Nanobody substitutions against a Paracoccus DUF6180 family protein

The surface this nanobody covers is mostly helical, a mix of small aliphatic side chains and polar ones that runs out to the C-terminal tail of the target, a DUF6180 family protein from Paracoccus. All structures and binding effects here come from computation, and none has been measured.

Target sequence, possibly one domain of the protein: MRSSLGIPFNVPARNGAFPPMRSGSGGLILWSYLRSDSMTAFGTHGELSMTRFTLLLSAAGLCGLSLPAFAQNADFSLTYHVERTPAAQLSIETCGDVVAQMAQQAGLRADTQSHPGQLVTVIGGDEGNGAFIAQCIAVEGTTVSVVQGIDYRQQKGSLGNFADQAFAAVKAAVN

Starting nanobody: EVQLVESGGGVVQPGGSLRLSCVASRIIAGFSIIAWYRQTPGNQRDWLATINDDGNAFYADSVKGRFTVSRDNAKNTVYLQMNSLRPEDTALYYCRDFAGEYWGQGTLVTVSS

Predicted complex (target, then binder):
Amino acid sequence: MRSSLGIPFNVPARNGAFPPMRSGSGGLILWSYLRSDSMTAFGTHGELSMTRFTLLLSAAGLCGLSLPAFAQNADFSLTYHVERTPAAQLSIETCGDVVAQMAQQAGLRADTQSHPGQLVTVIGGDEGNGAFIAQCIAVEGTTVSVVQGIDYRQQKGSLGNFADQAFAAVKAAVN
Amino acid sequence: EVQLVESGGGVVQPGGSLRLSCVASRIIAGFSIIAWYRQTPGNQRDWLATINDDGNAFYADSVKGRFTVSRDNAKNTVYLQMNSLRPEDTALYYCRDFAGEYWGQGTLVTVSS
Repeated sequence: MRSSLGIPFNVPARNGAFPPMRSGSGGLILWSYLRSDSMTAFGTHGELSMTRFTLLLSAAGLCGLSLPAFAQNADFSLTYHVERTPAAQLSIETCGDVVAQMAQQAGLRADTQSHPGQLVTVIGGDEGNGAFIAQCIAVEGTTVSVVQGIDYRQQKGSLGNFADQAFAAVKAAVN
Repeated sequence: EVQLVESGGGVVQPGGSLRLSCVASRIIAGFSIIAWYRQTPGNQRDWLATINDDGNAFYADSVKGRFTVSRDNAKNTVYLQMNSLRPEDTALYYCRDFAGEYWGQGTLVTVSS
């Protein structure tokens, strides 16, 4: 069994679940190619409006309107949770065991790796559909609980729902 | 207002069984995630088991295999079946509605030889 899904674990922690980050207002994420089809989601009225819109701009010259590039991660949706709990109220072993029990009940593949007193990691998913990771980290008398789910589609699905449910279960196991 | 009321506690011999009940007042919308805890004097509450609204349950290692949680949504009731009781299971037992942050008053379980 592969203990690794080949998915990077350096996604920044956030409180709560987000849709994929849109930082078009930030202008800092330049994915460089916004297809005309994507723009219909925000202001066009018809299936052909993007093609006509493009042709009209070309024929009439430039109106000076530039639309922001939308940095869409169309191939996934990430849900994440992070919490700090005094270690006396939630051990990393309990945190990891709860997530593993939740994964089993959800019918998800899961692999638990333990570094005693330091870290318990539960990794798994539903291949083709998404993945999850939970990291229960011992930091100076605190348990840091990180639960993340990624769906390999633009909208939250079963892995994001699992992340919510697993994180709620971890919180319900706090003394 | 919502109240949780635990019942079913009592005195039992080691190896015995008890079934605790946690009943919610009518006003708990969703009676969704219910957890059982126990507490001995001078200690914080210890988490024992949790059950979701769909009936999936998970347990602390200390009670896994001996305790079973179940629910009857028609009665707004969650049960804790405690088997193979030991003297160290003597405690005040609480239920908690995690979504609404409500606690019950507790029911006393005494396991005495």

Residues are numbered sequentially along each chain, with no antibody numbering scheme. Every substitution is in the nanobody, and each mutant is made from and compared with the best design so far.

1. F58→T, which replaces a CDR2 ring lying against target V98, Q101, M102 and A169, would impair recognition. True? True, predicted recognition is severely impaired, and F58 stays. The mutant cannot be placed on the target with confidence. The ring bridges two helical stretches, and threonine is probably too small to do that job with these neighbors.

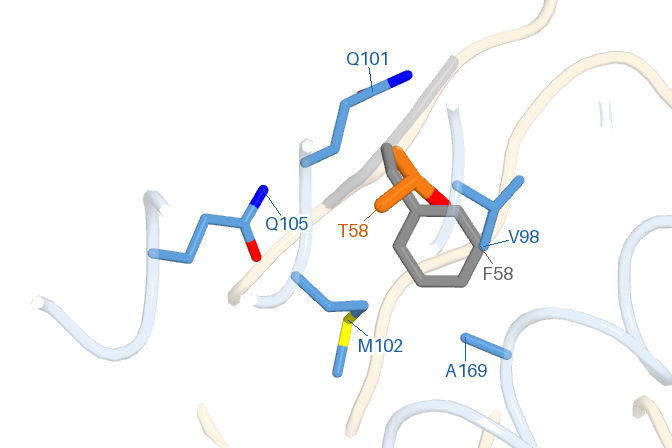
F58→T laid onto the earlier pose near target V98, Q101, M102 and A169, with the old side chain gray, the new one orange and target residues blue. Dashes in these pictures mark polar contacts in a single prediction; the text goes by what most predictions agree on, which may be fewer bonds.

2. Is binding enhanced by D54→Q, at a CDR2 position with no steady target contact? Yes, predicted binding is greatly enhanced, and Q54 is carried forward. It forms a hydrogen bond to target Q165, while nanobody N56 moves its packing from target Q105 to M102. Glutamine is longer than aspartate, uncharged and able to donate hydrogen bonds as well as accept them, which likely helps it engage the target's amide.

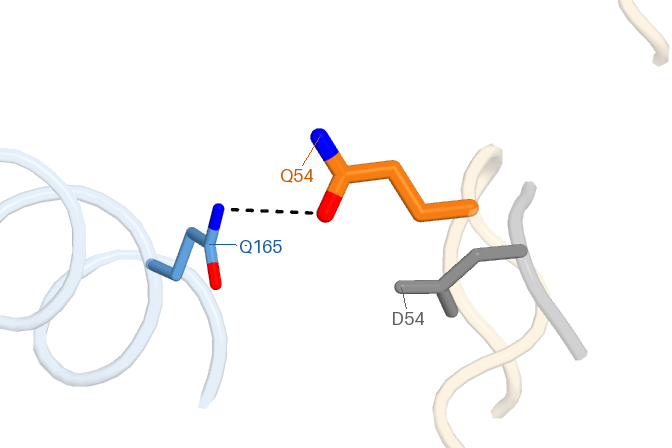
D54→Q beside target Q165.

3. Good or bad for binding: A35→I + R96→Y + F98→Y, where A35 in CDR1 grazes target A172, R96 in CDR3 grazes target V174, and F98 in CDR3 rests on target A172? Very bad, by prediction, and the set is dropped. No reliable pose emerges. Added bulk may crowd the end of the target helix, but the three effects cannot be separated.

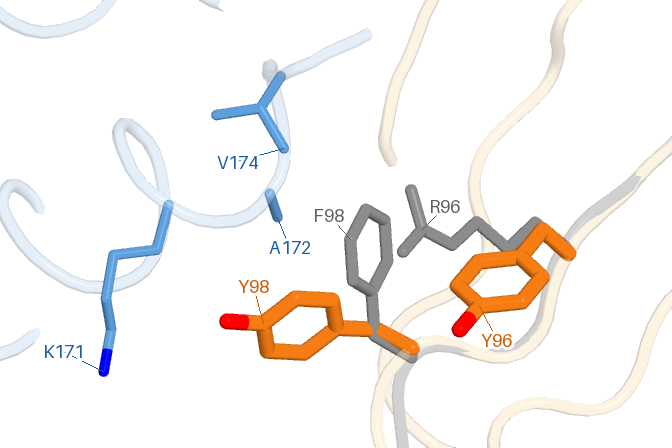
F98→Y and R96→Y laid onto the earlier pose near target K171, A172 and V174.

4. A99→E, at a CDR3 position that makes no lasting contact with the target, would impair recognition. True? Not true; predicted recognition stays about level, and A99 is retained. The glutamate finds no steady partner either, so its charge presumably stays in solvent.

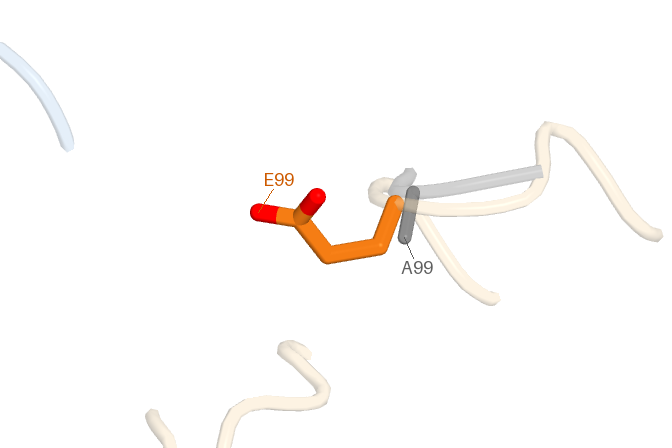
A99→E, with no target residue close enough to be drawn.

5. Is binding enhanced by F58→T now that Q54 is present and the ring touches target V98, Q101, M102, A169 and A172? No, predicted binding is sharply diminished, and F58 stays. Again the model finds no convincing placement. The hydrogen bond from Q54 apparently cannot make up for the loss of so much nonpolar packing.

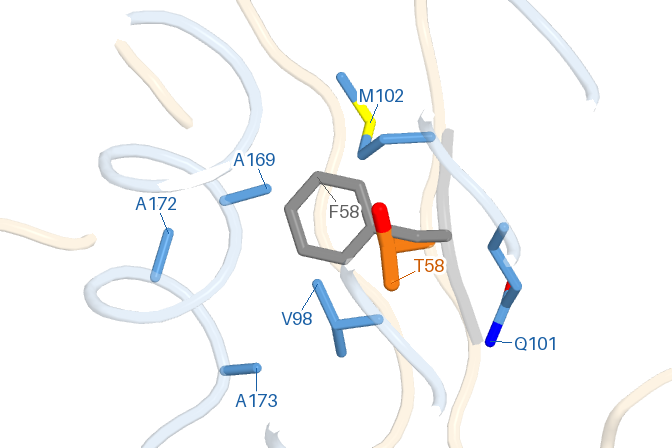
F58→T laid onto the earlier pose near target V98, Q101, M102, A169, A172 and A173.

6. Good or bad for binding: F98→V, exchanging the CDR3 ring that sits on target A172 for a small branched side chain? Bad, in the prediction, so F98 is kept. Valine still touches target A172, but nearby contacts rearrange, and nanobody N56 loses its packing on target M102. The broader ring may seat this edge of the interface better, though the contacts give no clear explanation.

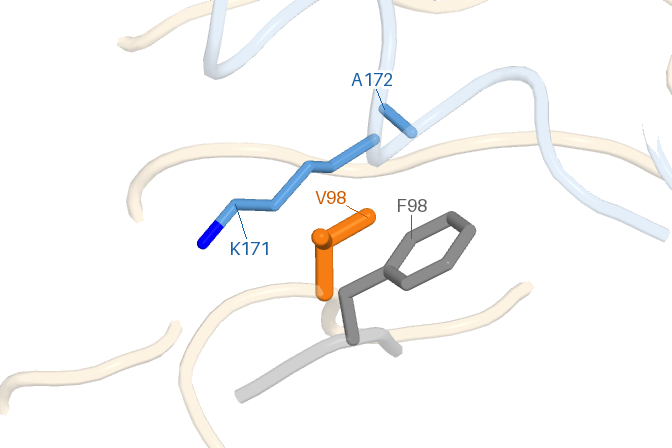
F98→V beside target K171 and A172.

7. N52→T + N56→F + F58→T would impair recognition, given that N52 grazes target M102, N56 packs against it, and F58 spans target V98, Q101, M102, A169 and A172. True? Not true; recognition is predicted to improve, and all three CDR2 substitutions are carried forward. T52 packs on target M102, F56 covers target M102, Q105 and A106, and T58 still reaches target V98, Q101 and M102. A plausible reading is that the new ring at 56 makes up for the one lost at 58, although this mutant isolates none of the changes. A substitution that is costly alone can be acceptable with different neighbors.

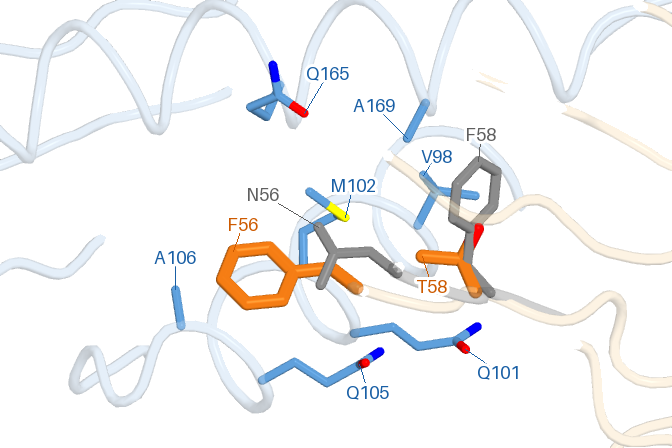
F58→T and N56→F among target V98, Q101, M102, Q105, A106, Q165 and A169.

8. Is binding enhanced by F56→H + Y59→V + F98→W, where F56 covers target M102, Q105 and A106, the Y59 backbone bonds to target Q101, and F98 lies on target K171 and A172? No, modelled binding falls steeply, and none is kept. The nanobody adopts another pose, with H56 just brushing target G107 and D126, V59 out of steady contact, and W98 on target M102, A106, F162 and Q165. Tryptophan may be competing for the patch that the more polar histidine leaves, but any of the three could contribute.

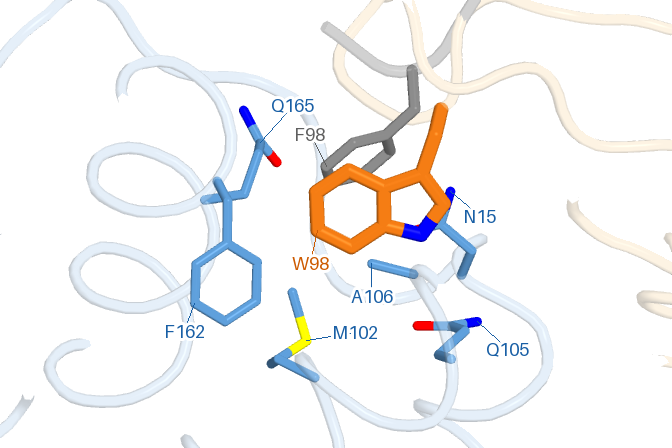
F98→W, with the old binder laid onto the new pose, near target M102, Q105, A106, F162 and Q165.

9. Good or bad for binding: G55→N, at a CDR2 position that only skims target Q105? Neither good nor bad, as computed, and G55 remains. Asparagine skims the same residue, so this position seems peripheral. Nanobody D53 gains a hydrogen bond to target Q165, with no clear predicted benefit.

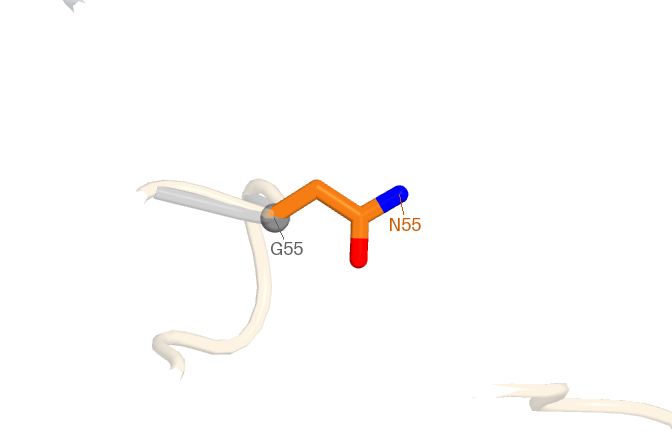
G55→N, with no target residue near enough to appear.

10. T52→V, which removes the hydroxyl from a side chain packed on target M102, would impair recognition. True? Not true; predicted recognition holds steady, and T52 stays. Valine packs on target M102 and Q165. The two side chains are nearly the same shape, which suggests that the hydroxyl is dispensable in this design.

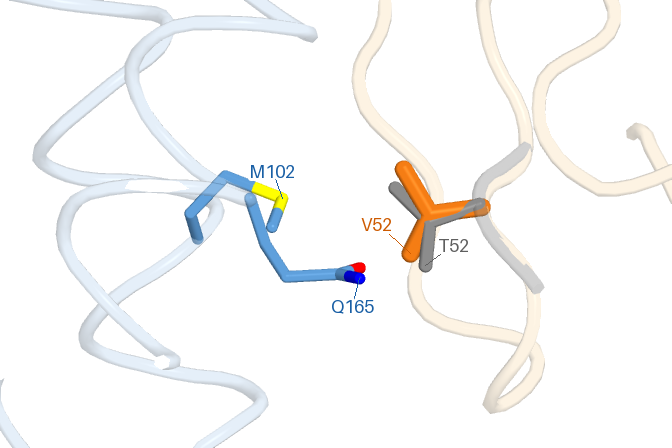
T52→V beside target M102 and Q165.

11. Is binding enhanced by I33→T + A57→K, where I33 in CDR1 lightly touches target A168 and the A57 backbone in CDR2 bonds to target Q105? Yes, predicted binding is enhanced, and both are carried forward. T33 lightly touches target A168 and A172, and K57 keeps the backbone bond. The larger changes are elsewhere: nanobody D53 bonds to target Q165, Q54 bonds to target N161, and F56 extends onto target Q165, while T52 loses its packing on target M102. The gain may come from CDR2 settling differently, and neither substitution can be credited alone.

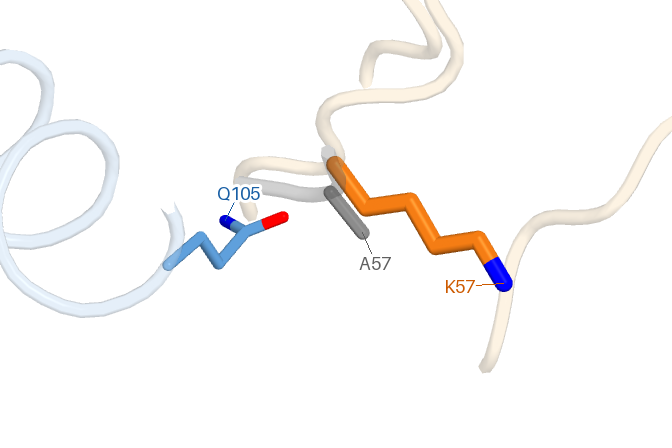
A57→K beside target Q105.

12. Good or bad for binding: F56→T, replacing the ring that now lies across target M102, Q105, A106 and Q165? Very bad, according to the model, and F56 is retained. The nanobody takes a different pose, where T56 makes only glancing contact with target G107 and D126. This single substitution points to the ring as an anchor, probably because its flat face covers methionine, alanine and the carbon chains of the glutamines at once.

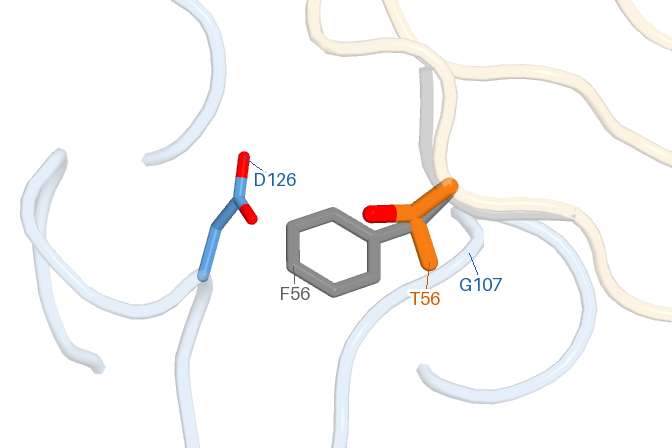
F56→T, with the old binder laid onto the new pose, near target G107 and D126.

13. G55→L + F56→G would impair recognition, with G55 skimming target Q105 and F56 resting on target M102, Q105, A106 and Q165. True? True, predicted recognition is heavily impaired, and the pair is discarded. No dependable pose is found. Losing the ring could be enough to explain this, and a leucine next door evidently does not stand in for it.

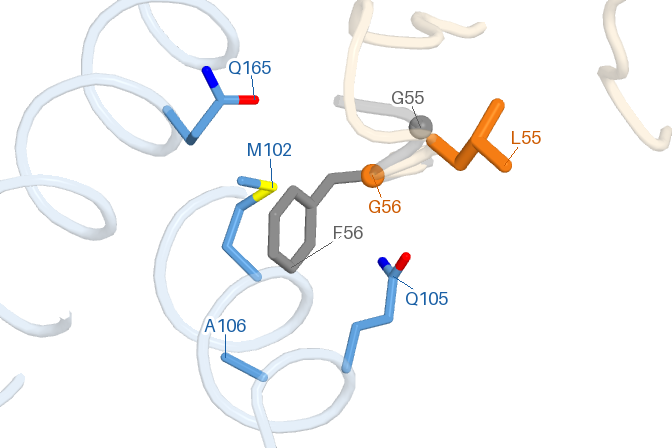
F56→G and G55→L laid onto the earlier pose near target M102, Q105, A106 and Q165.

14. Is binding enhanced by T50→S + D53→S + F56→Q, where T50 packs on target A172, D53 bonds to target Q165, and F56 covers the patch around target M102? No, predicted binding is greatly diminished, and none is adopted. In a different pose, S50 bonds to the backbone of target Q105 and S53 brushes target N129. Q56 bonds to target R109, packs against it, and bonds to the backbones of target G107 and G125. These polar contacts apparently do not repay the lost packing, though the blame cannot be divided among the three changes.

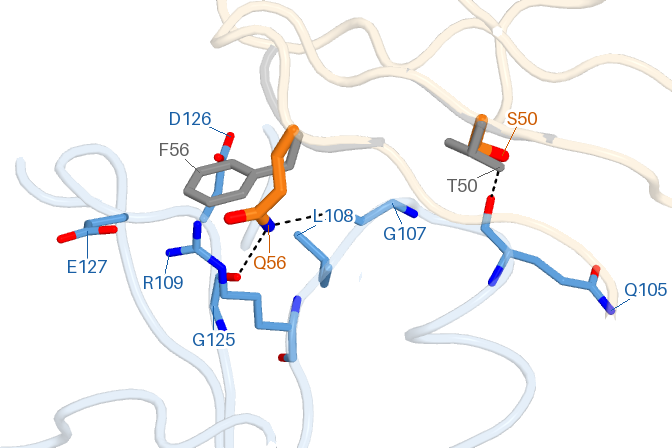
F56→Q and T50→S, with the old binder laid onto the new pose, near target Q105, G107, R109 and G125.

15. Good or bad for binding: T52→N + Q54→N + K57→R, where T52 now bonds to target Q165, Q54 bonds to target N161 and packs on Q165, and the K57 backbone bonds to target Q105? Very bad, as modelled, and the set is dropped. The pose shifts: both asparagines bond to target D126, N52 also to the backbone of target G107 and N54 to that of target E127, while R57 has no steady contact. Nanobody D53 and F56 lose target Q165, and T58 loses target V98. The polar network around target Q165 may depend on side-chain length and shape, though no single cause is isolated.

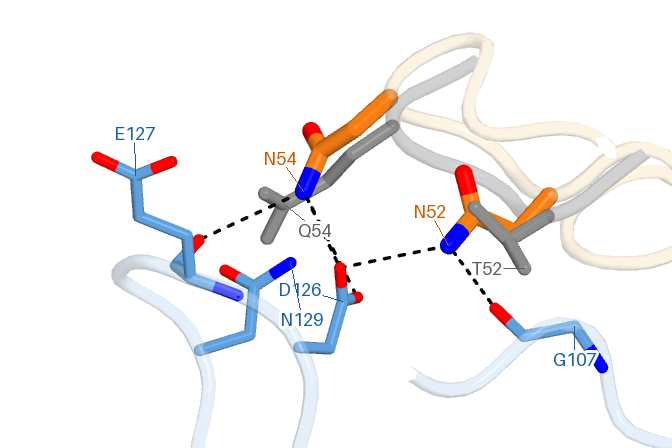
Q54→N and T52→N, with the old binder laid onto the new pose, near target G107, D126, E127 and N129.

16. T50→I, which enlarges a CDR2 side chain resting on target A172, would impair recognition. True? True, predicted recognition is impaired, and T50 stays. Isoleucine touches target A169, A172 and A173, but nanobody W47 loses its packing on target A172. The extra bulk may disturb a close fit against the helix, so touching more residues need not help.

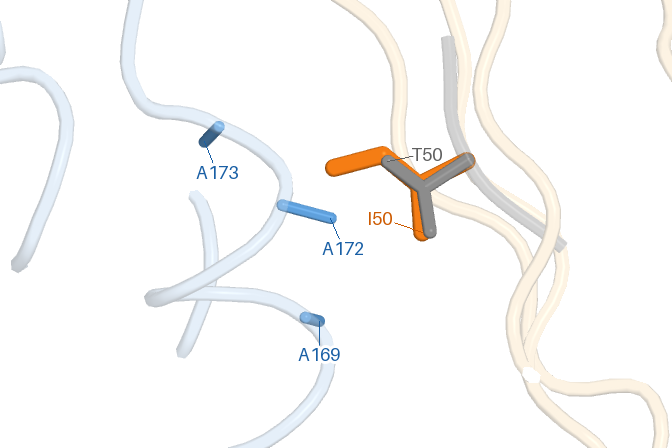
T50→I beside target A169, A172 and A173.

The best design overall is mutant 11, which carries I33→T + N52→T + D54→Q + N56→F + A57→K + F58→T. It is predicted to bind far better than the starting nanobody, with a confidently modelled interface.

Final nanobody: EVQLVESGGGVVQPGGSLRLSCVASRIIAGFSTIAWYRQTPGNQRDWLATITDQGFKTYADSVKGRFTVSRDNAKNTVYLQMNSLRPEDTALYYCRDFAGEYWGQGTLVTVSS

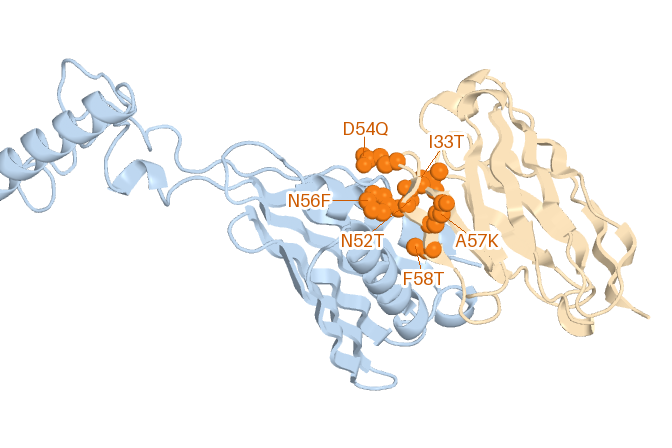
The whole final complex, with the target pale blue, the nanobody pale orange and the side chains that differ from the start as orange spheres.

What does this target want from a binder? The predictions favor an aromatic ring from CDR2 against the surface around target M102. Nanobody F58 supplies it at first and F56 in the final design, and every mutant with phenylalanine at neither position fares far worse. Beside the ring, they favor glutamine at nanobody 54, within reach of target N161 and Q165, and a small branched residue, threonine or valine, at 52. Near target A172, they prefer threonine to isoleucine at nanobody 50 and phenylalanine to valine at 98.

The modelled interface also relies on backbone hydrogen bonds from nanobody 57 and 59 to target Q105 and Q101, and on framework residues that were never varied. Nanobody W47 packs on target T94, V98, A172 and A173, Y37 and Q44 bond to the target backbone, and K64 forms a salt bridge with target D97. The substitutions tried alone at nanobody 55 and 99 make little difference. The predictions argue against removing the CDR2 ring without a replacement, adding bulk at 50, and trading contacts on the helices for hydrogen bonds around target G107 and D126.